# Antibody replacements at the surface of a CPCC domain

The binder, an antibody Fv, covered a surface of short strands and loops on a cysteine-rich CPCC domain-containing protein from Bacillota, where acidic side chains lay among exposed aromatic ones. All structures and changes in binding described here were computed, not measured.

Target: MNSKVRCPVCGTEFKGGSFDDCPYCDWTYEFDDYTGMENDTDGVNPISLNQAKKLFSEGKNIWGDPLPPRK

Starting design: VH: QVQLVQSGAEVKKPGASVKVSCKASGYARTPKVIHWVRQAPGQGLEYMGWINTYSGRTNYAQKFQGRVTMTRDTSISTVYMEVRRLRSDDTAVYYCATINSGDHVWGQGTLVTVSS VL: DIVMTQSPSSLSASVGDRVTITCRASQNINNDLHWYQHEPGKAPKLLIYAVDDLAGGVTSRFSGSGSGTDFTLTISTLQPEDFATYYCLQNYNNLFTFGGGTKVDIK

Co-folded model of the target and the binder:
Amino acid sequence: MNSKVRCPVCGTEFKGGSFDDCPYCDWTYEFDDYTGMENDTDGVNPISLNQAKKLFSEGKNIWGDPLPPRK
Amino acid sequence: QVQLVQSGAEVKKPGASVKVSCKASGYARTPKVIHWVRQAPGQGLEYMGWINTYSGRTNYAQKFQGRVTMTRDTSISTVYMEVRRLRSDDTAVYYCATINSGDHVWGQGTLVTVSS
Amino acid sequence: DIVMTQSPSSLSASVGDRVTITCRASQNINNDLHWYQHEPGKAPKLLIYAVDDLAGGVTSRFSGSGSGTDFTLTISTLQPEDFATYYCLQNYNNLFTFGGGTKVDIK
């Protein structure tokens, strides 16, 4: 429990911390609060949080590939 | 099968620069971030910084700010780390690495020797 | 910068001993704490990631614990191949810092 994080793109909870990849959408976790940084492209991901959320709303991971099956 | 392959050992004089390459091989996608770490003889591991291989964004440890430059060439899945104004205490083995959940991969290391 | 204070800096132990190594962070780093084993002439080897998650292929003799600022690596029954130097690494908030290392020598 204490080592779980929540992906800010897709909401998936996974064991890990900073620099760990979300197993569903492949977003690399950085920190909990993106307030004011939602369009920033200078983090560890290839795209911004808002760009990743848009792809997710289209059923795609951060690379634009179809999301894997849940469970 | 996935690996990080570094350029060969270098011998340099004080005041010179050195540029070490690190090629990501066997990956379906180039790792998002490559890290650089060094170890001087008889010393502990020392973190230097990271580069985002897609954007070119860098983050350097404070000790190296101003002397280290990291760059990438996405066409050949390669990052470079350059140390300028070398001193004898920059003698070390330099490693590139990926550092994330259970999938940590390290290059073989590059010995850089700085001597007059 | 976040300072990682690792202790002890060295220790001597016998095969079969229980060994405990600690890292203390200068501020809360949540669970962004990893443990590496390092042998001369080789690249560092990940043992434990995210405080207590055993890396693939690593024997269950290694375990990690702690949270926030105080973290512990434990080797339950020291084996000949465990004589090496151990480092903690923190990566909270995109900042990376190694502890000073703990050399484990044969007694």

Numbering is sequential along each chain, not by an antibody scheme. Residues without a heavy-chain or light-chain label belong to the target.

## The Trp63 edge and the strands around Phe19

The first mutant combined heavy-chain p.Arg29Gly + p.Asn100Arg + p.Ser101Asn with light-chain p.Asn31Leu. The original residues contacted, respectively, Trp63 and Asp65, Asp21, Asp20, and Ser3. Once these were in the sequence, predicted affinity was far lower. Heavy-chain Arg100 formed a salt bridge with Asp21, but heavy-chain Gly29 abandoned both Trp63 and Asp65, possibly the greater cost.

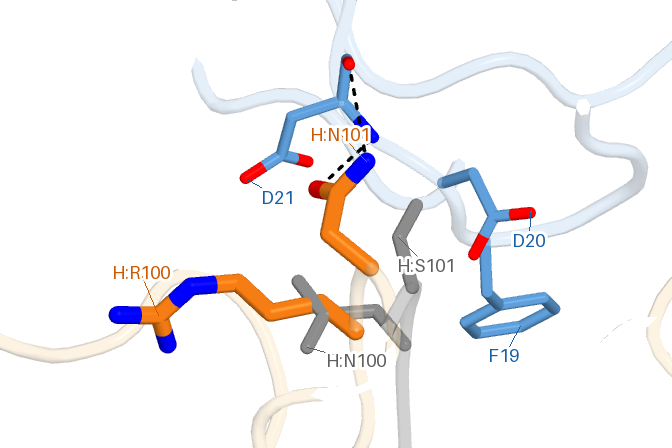
Heavy-chain p.Ser101Asn + p.Asn100Arg near Asp20 and Asp21, with old side chains gray, new ones orange and target residues blue. Each close-up shows one of several predicted models, with close polar atoms joined by dashes; only those that persist from model to model count as bonds in the text.

Heavy-chain p.Arg29Leu + p.Trp50Leu replaced the partner of Trp63 and Asp65, and a ring lying against Phe19 and Val44. The predicted affinity class was severely compromised. The leucines still met Trp63 and Phe19, but losing the Asp65 salt bridge and covering less hydrophobic surface may both have mattered.

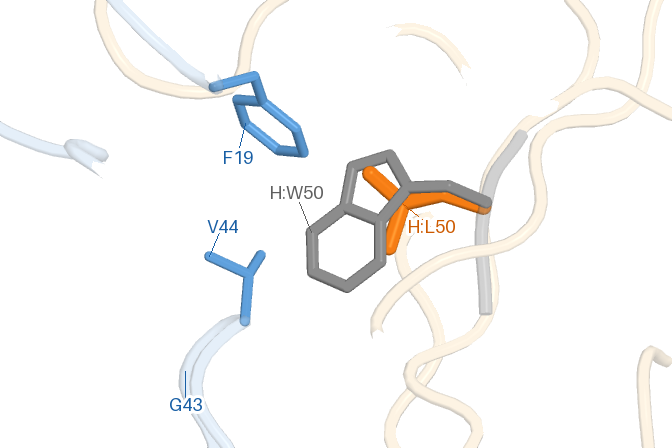
Heavy-chain p.Trp50Leu beside Phe19, Gly43 and Val44.

Heavy-chain p.Arg29His came with light-chain p.Asn30Arg + p.Asp32Asn + p.Asn94Glu. The old residues engaged Trp63 and Asp65, nothing steadily, Gly17 and Ser18, and Phe19, respectively. When these were applied, modelled binding went up. Heavy-chain His29 kept Trp63 and hydrogen-bonded to Asp65, while light-chain Asn32 bonded to the Gly16 backbone. Neutralizing that aspartate may have suited the acidic target, although light-chain Glu94 sat near the like-charged Glu30. All four replacements were carried forward.

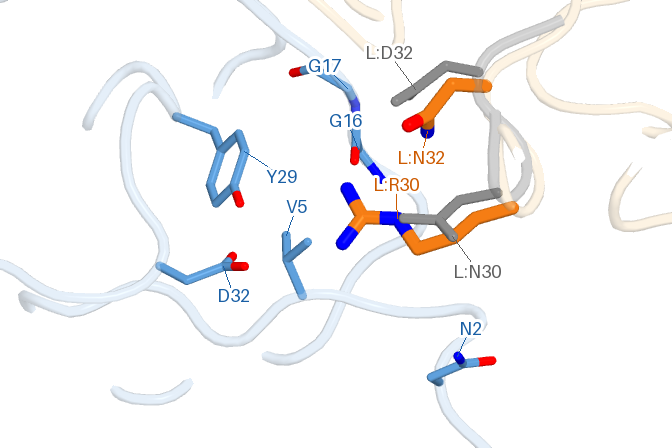
Light-chain p.Asp32Asn + p.Asn30Arg near target Gly16, Gly17 and Asp32, with the old binder laid onto the new pose.

Heavy-chain p.Ile99Ala + light-chain p.Asn91Lys altered a marginal neighbour of Phe19 and Asp20, and an amide hydrogen-bonded to Ser18 and Asp20. With both in place, predicted affinity was lower than for the best design so far. The lysine paired with Asp20 but lost Gly17 and a bond to the Ser18 backbone, suggesting that close polar fit outweighed charge.

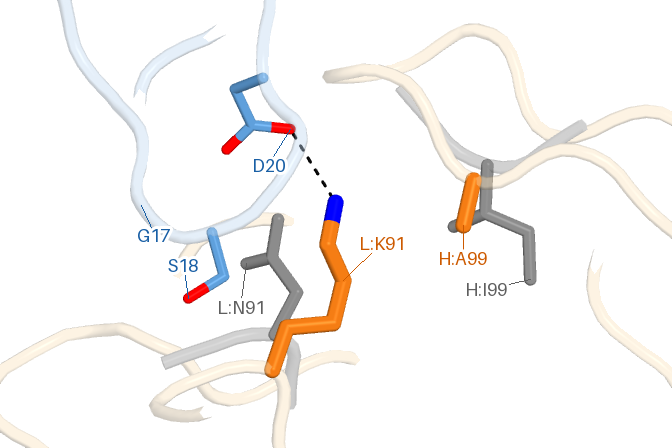
Light-chain p.Asn91Lys + heavy-chain p.Ile99Ala near Gly17, Ser18 and Asp20.

## Phe19 and the loop from Asp42 to Pro46

Heavy-chain p.Asn52Phe + p.Asn100Arg replaced asparagines hydrogen-bonded to the Val44 backbone and to Asp21. The computed affinity class improved. The phenylalanine nestled against Phe19, Glu30, Gly43 and Val44, and the arginine formed a salt bridge with Asp21. Added burial and charge pairing were both plausible causes, though this arginine had also featured in the first mutant. Both replacements were carried forward.

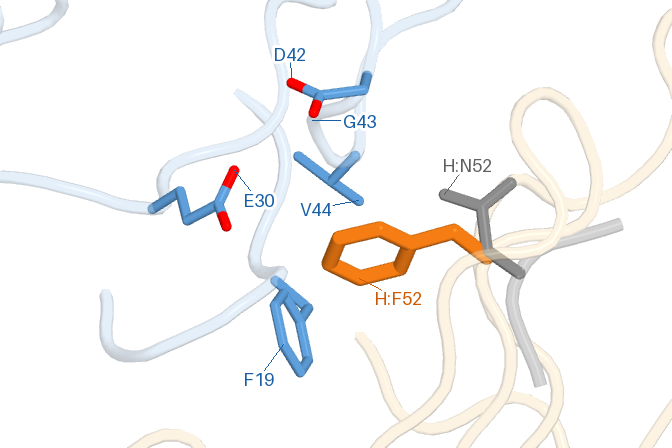
Heavy-chain p.Asn52Phe among Phe19, Glu30, Gly43 and Val44.

Heavy-chain p.His29Thr + p.Phe52Tyr were joined by light-chain p.Asn32Lys + p.Asp52Arg. The outgoing residues touched Trp63, the Phe19 patch, Gly16 and Gly17, and Lys15, respectively. With these applied, predicted binding went down sharply. No reliable pose emerged, so contacts could not explain the result, although an arginine facing Lys15 would be expected to repel it.

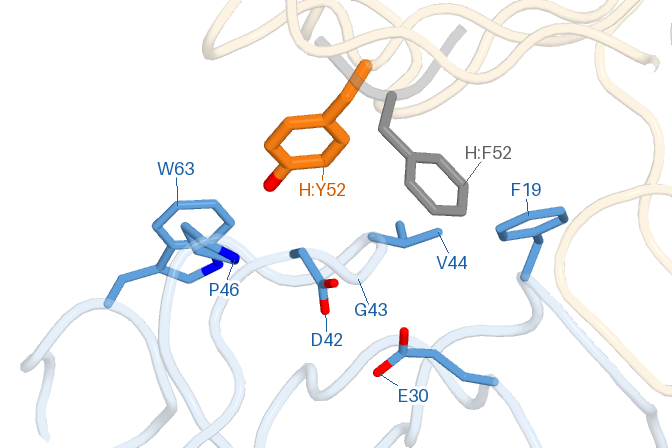
Heavy-chain p.Phe52Tyr with Phe19, Glu30 and Val44.

Heavy-chain p.His29Phe + light-chain p.Glu94Met changed the neighbour of Trp63 and the glutamate between Phe19 and Glu30. Once both were present, predicted affinity was much lower. The methionine reached Phe19, Glu30, Phe31 and Gly43, but the pose shifted and the new phenylalanine left Trp63. Relieving the repulsion apparently did not make up for that disturbance.

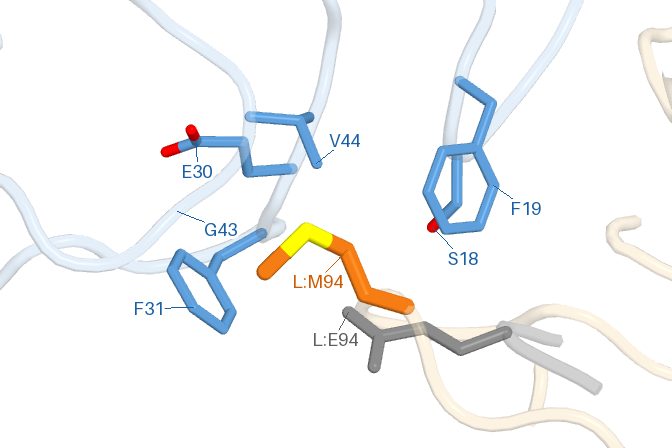
Light-chain p.Glu94Met near Phe19, Glu30 and Phe31.

Heavy-chain p.His35Leu + p.Trp50Met + p.Phe52Leu and light-chain p.Phe96Ile replaced rings that all lay against Phe19. The predicted affinity class was compromised. Of these positions, only heavy-chain Met50 still reached Phe19, suggesting that aliphatic side chains enclosed it less well than aromatic ones.

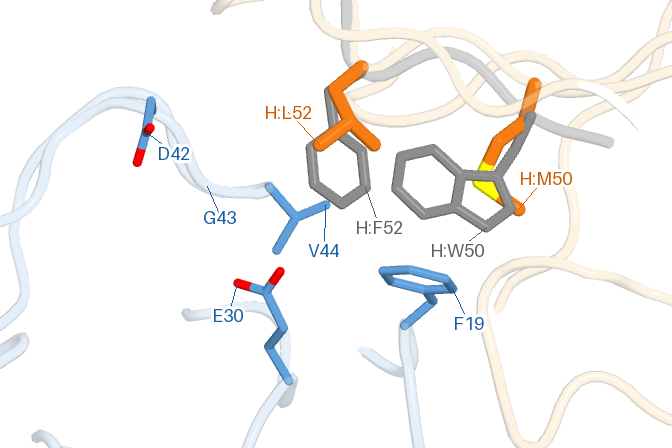
Heavy-chain p.Phe52Leu + p.Trp50Met near Phe19, Gly43 and Val44.

Heavy-chain p.Phe52Tyr + p.Arg57Tyr + p.Ser101Tyr came with light-chain p.Asp52Trp. The old residues engaged the Phe19 patch, Asp42, Asp20 and Asp21, and Lys15, respectively. When these were applied, modelled binding fell steeply. Heavy-chain Tyr52 hydrogen-bonded to Glu30, but the replaced arginine and aspartate took their salt bridges with them, a likely cost.

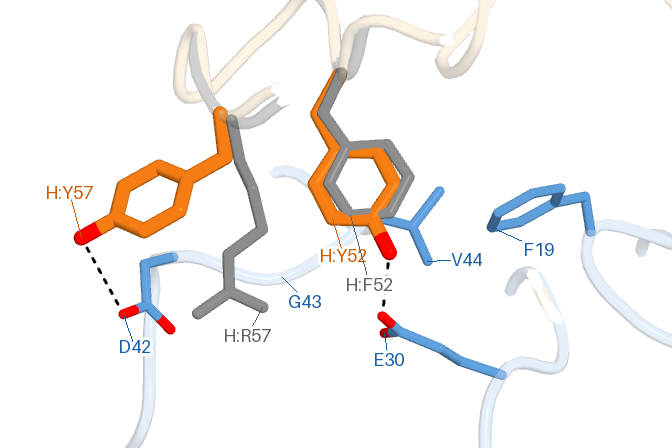
Heavy-chain p.Phe52Tyr + p.Arg57Tyr near Phe19, Glu30 and Asp42.

Heavy-chain p.Tyr54Gln + p.Arg57Leu accompanied light-chain p.Tyr92Ser + p.Glu94Asp. The originals touched Pro46 and Trp63, Asp42, Ser18, and Phe19, respectively. With these in the sequence, predicted affinity was lower. The glutamine kept only Pro46 and the others merely grazed the target, so these smaller side chains probably lacked the reach.

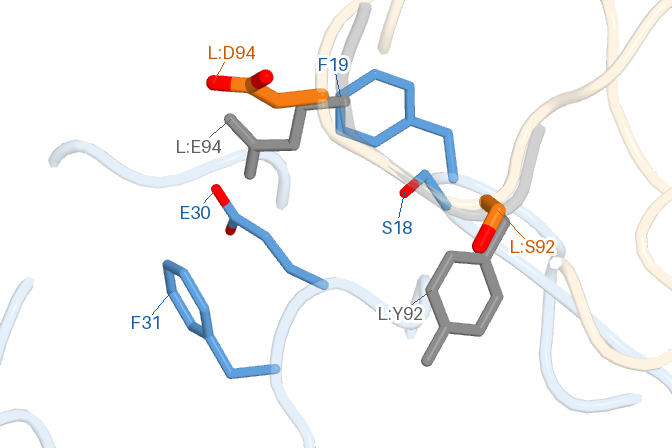
Light-chain p.Glu94Asp + p.Tyr92Ser near Ser18, Phe19 and Glu30.

## The stretch from Lys15 to Asp21 and its surroundings

Heavy-chain p.Tyr54Leu + p.Arg57Tyr + p.Ile99Leu were combined with light-chain p.Asn31Arg. The former residues met Pro46 and Trp63, Asp42, Phe19 (marginally), and Lys15. The computed affinity class was heavily compromised. Heavy-chain Leu54 missed Trp63, and heavy-chain Tyr57 offered Asp42 only a neutral partner. Light-chain Arg31 turned toward Asn2 and Ser3, and light-chain Asp52 lost its bridge to Lys15, perhaps because of the added positive charge.

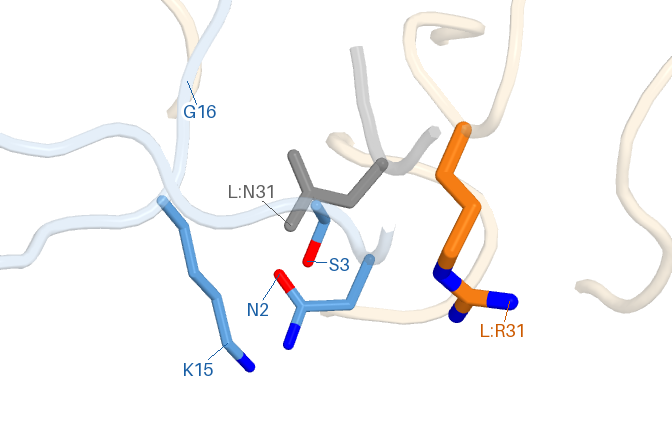
Light-chain p.Asn31Arg near Asn2, Ser3 and Lys15.

Heavy-chain p.Trp50Val + p.Ser101Thr replaced a ring against Phe19 and a serine bonded to Asp20 and Asp21. With the pair applied, predicted binding went down. The threonine bonded to Asp20 but not Asp21, and the valine scarcely reached Phe19. As with leucine and methionine there, the smaller side chain may have been a poor stand-in for tryptophan.

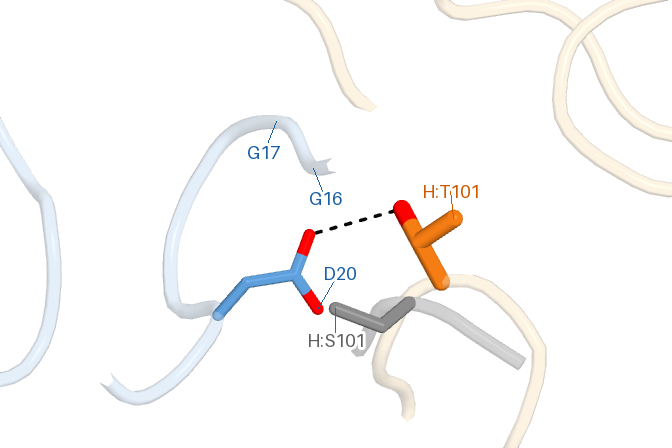
Heavy-chain p.Ser101Thr near Gly16, Gly17 and Asp20, with the old binder laid onto the new pose.

Heavy-chain p.Lys32Tyr + p.Ile99Met + p.Ser101Gly came with light-chain p.Asn30's successor replaced, as p.Arg30Phe. The lysine had bonded to Asp26, Thr28 and Asn45 and lain against Pro46 and Trp63. The serine held Asp20 and Asp21, while the others made only glancing contacts. Once these were introduced, predicted affinity was far lower. The tyrosine packed broadly, but bonds to Thr28, Asn45, Asp21 and Gly16 disappeared. Removing positive charge opposite an acidic surface may also have hurt.

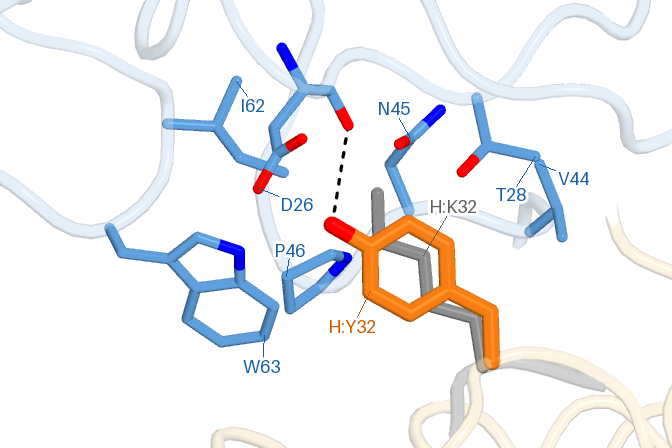
Heavy-chain p.Lys32Tyr among Asp26, Thr28, Pro46 and Trp63.

Heavy-chain p.Val33Gly + p.Arg100Glu and light-chain p.Asn91Val + p.Asn93Asp changed the partners of Phe19, Asp21, Ser18 and Asp20, and Ser18, respectively. The modelled affinity class was severely compromised. Heavy-chain Glu100 faced the like charge of Asp21, the glycine left Phe19, and both light-chain positions lost their bonds to Ser18. Each probably contributed.

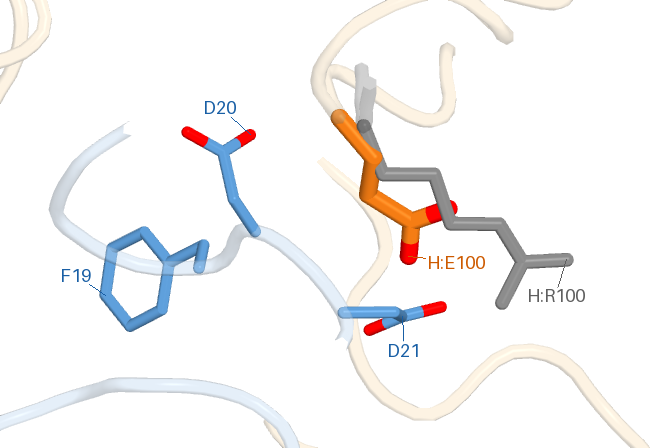
Heavy-chain p.Arg100Glu near Phe19, Asp20 and Asp21.

## The surfaces around Phe19 and Pro46

Heavy-chain p.His29Ile + p.Arg57Lys were paired with light-chain p.Asn31Gln + p.Glu94Phe. The old residues touched Trp63, Asp42, Lys15 and Phe19, respectively. When these were applied, predicted binding dropped markedly. The isoleucine kept Trp63 and the phenylalanine met Phe19, Glu30 and Phe31. However, the lysine did not sustain the Asp42 salt bridge and the glutamine left Lys15 for Ser3, losses that perhaps outweighed the added packing.

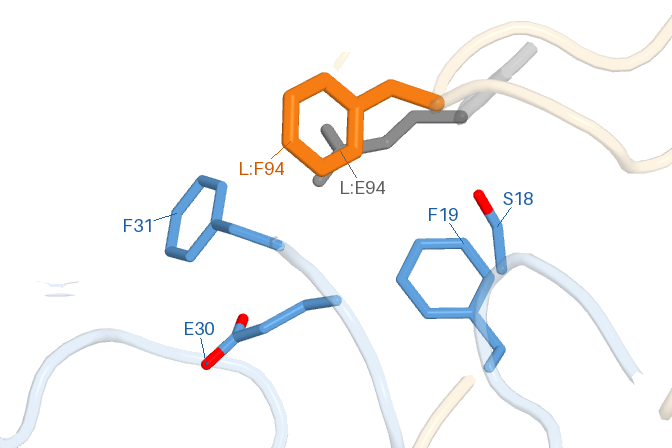
Light-chain p.Glu94Phe near Phe19, Glu30 and Phe31.

Heavy-chain p.Val33Phe + p.Phe52Trp enlarged neighbours of Phe19, while light-chain p.Asp53Met + p.Asn91Asp changed a salt-bridge partner of Lys15 and the amide bonded to Ser18 and Asp20. With all four present, predicted affinity was far lower. The complex could not be modelled with confidence, leaving crowding at Phe19 and repulsion from Asp20 as conjectures.

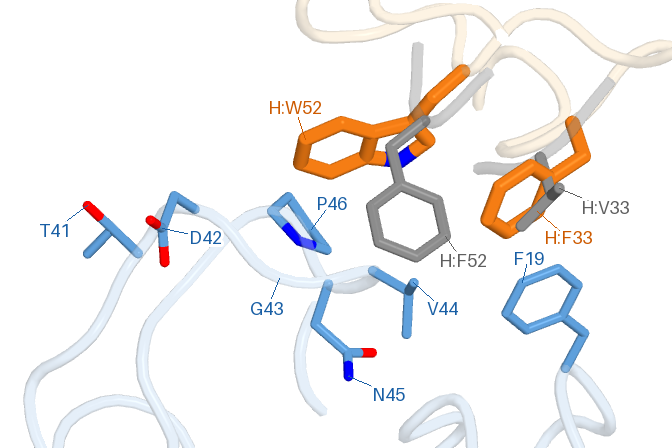
Heavy-chain p.Phe52Trp + p.Val33Phe with Phe19, Gly43 and Val44.

Heavy-chain p.Lys32Thr + p.Ser55Tyr replaced the lysine reaching from Asp26 to Trp63 and a serine resting against Asp42. The predicted affinity class was essentially unaltered. The threonine kept Thr28 and Trp63 but lost Asp26, Asn45 and Pro46, while the tyrosine covered Thr41, Asp42 and Pro46. Gains and losses may have cancelled, and the pair was not retained.

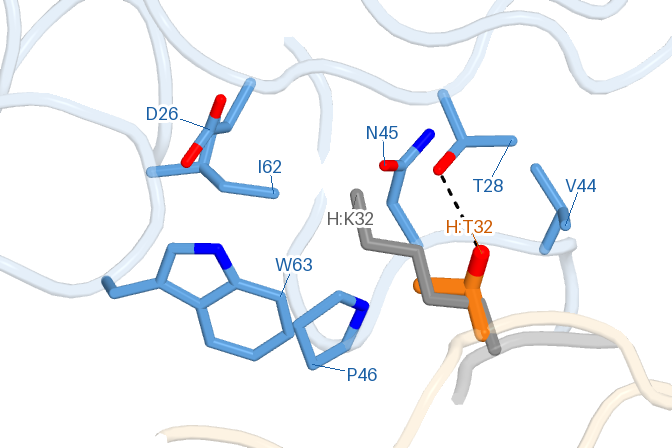
Heavy-chain p.Lys32Thr near Thr28, Val44 and Trp63.

## The interface as a whole

The best design overall carried heavy-chain p.Arg29His + p.Asn52Phe + p.Asn100Arg and light-chain p.Asn30Arg + p.Asp32Asn + p.Asn94Glu. It had a confidently modelled interface and was predicted to bind far better than the starting design.

Final design: VH: QVQLVQSGAEVKKPGASVKVSCKASGYAHTPKVIHWVRQAPGQGLEYMGWIFTYSGRTNYAQKFQGRVTMTRDTSISTVYMEVRRLRSDDTAVYYCATIRSGDHVWGQGTLVTVSS VL: DIVMTQSPSSLSASVGDRVTITCRASQNIRNNLHWYQHEPGKAPKLLIYAVDDLAGGVTSRFSGSGSGTDFTLTISTLQPEDFATYYCLQNYNELFTFGGGTKVDIK

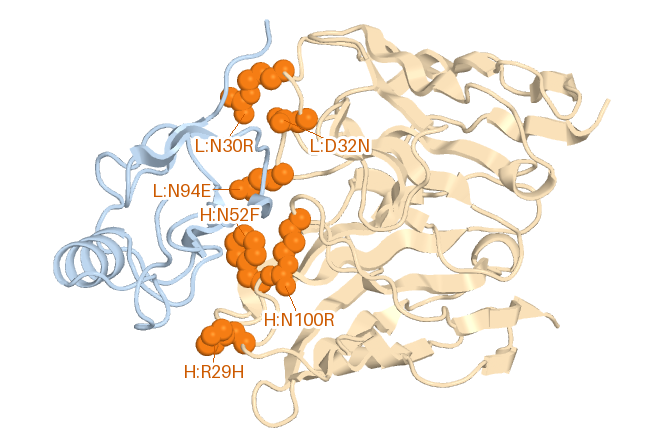
The final complex, with the target pale blue, the binder pale orange and side chains differing from the start as orange spheres.

Because replacements always came in groups, preferences at single positions remained inferences. The predictions favored enclosing Phe19 with heavy-chain Val33, His35, Trp50 and Phe52 and light-chain Phe96, and covering Trp63 with heavy-chain His29 and Tyr54. Heavy-chain Lys32 linked that edge to Asp26, Thr28 and Asn45, although threonine was tolerated alongside heavy-chain Tyr55.

They also favored matched charges, with heavy-chain Arg57 at Asp42, heavy-chain Arg100 at Asp21, and light-chain Asp52 and Asp53 at Lys15. The stretch from Gly16 to Asp21 suited small, neutral hydrogen-bonding residues, namely light-chain Asn32 and Asn91 and heavy-chain Ser101. The predictions argued against shrinking the rings around Phe19, trading salt bridges for bulk, and placing like charges opposite Lys15 or Asp21.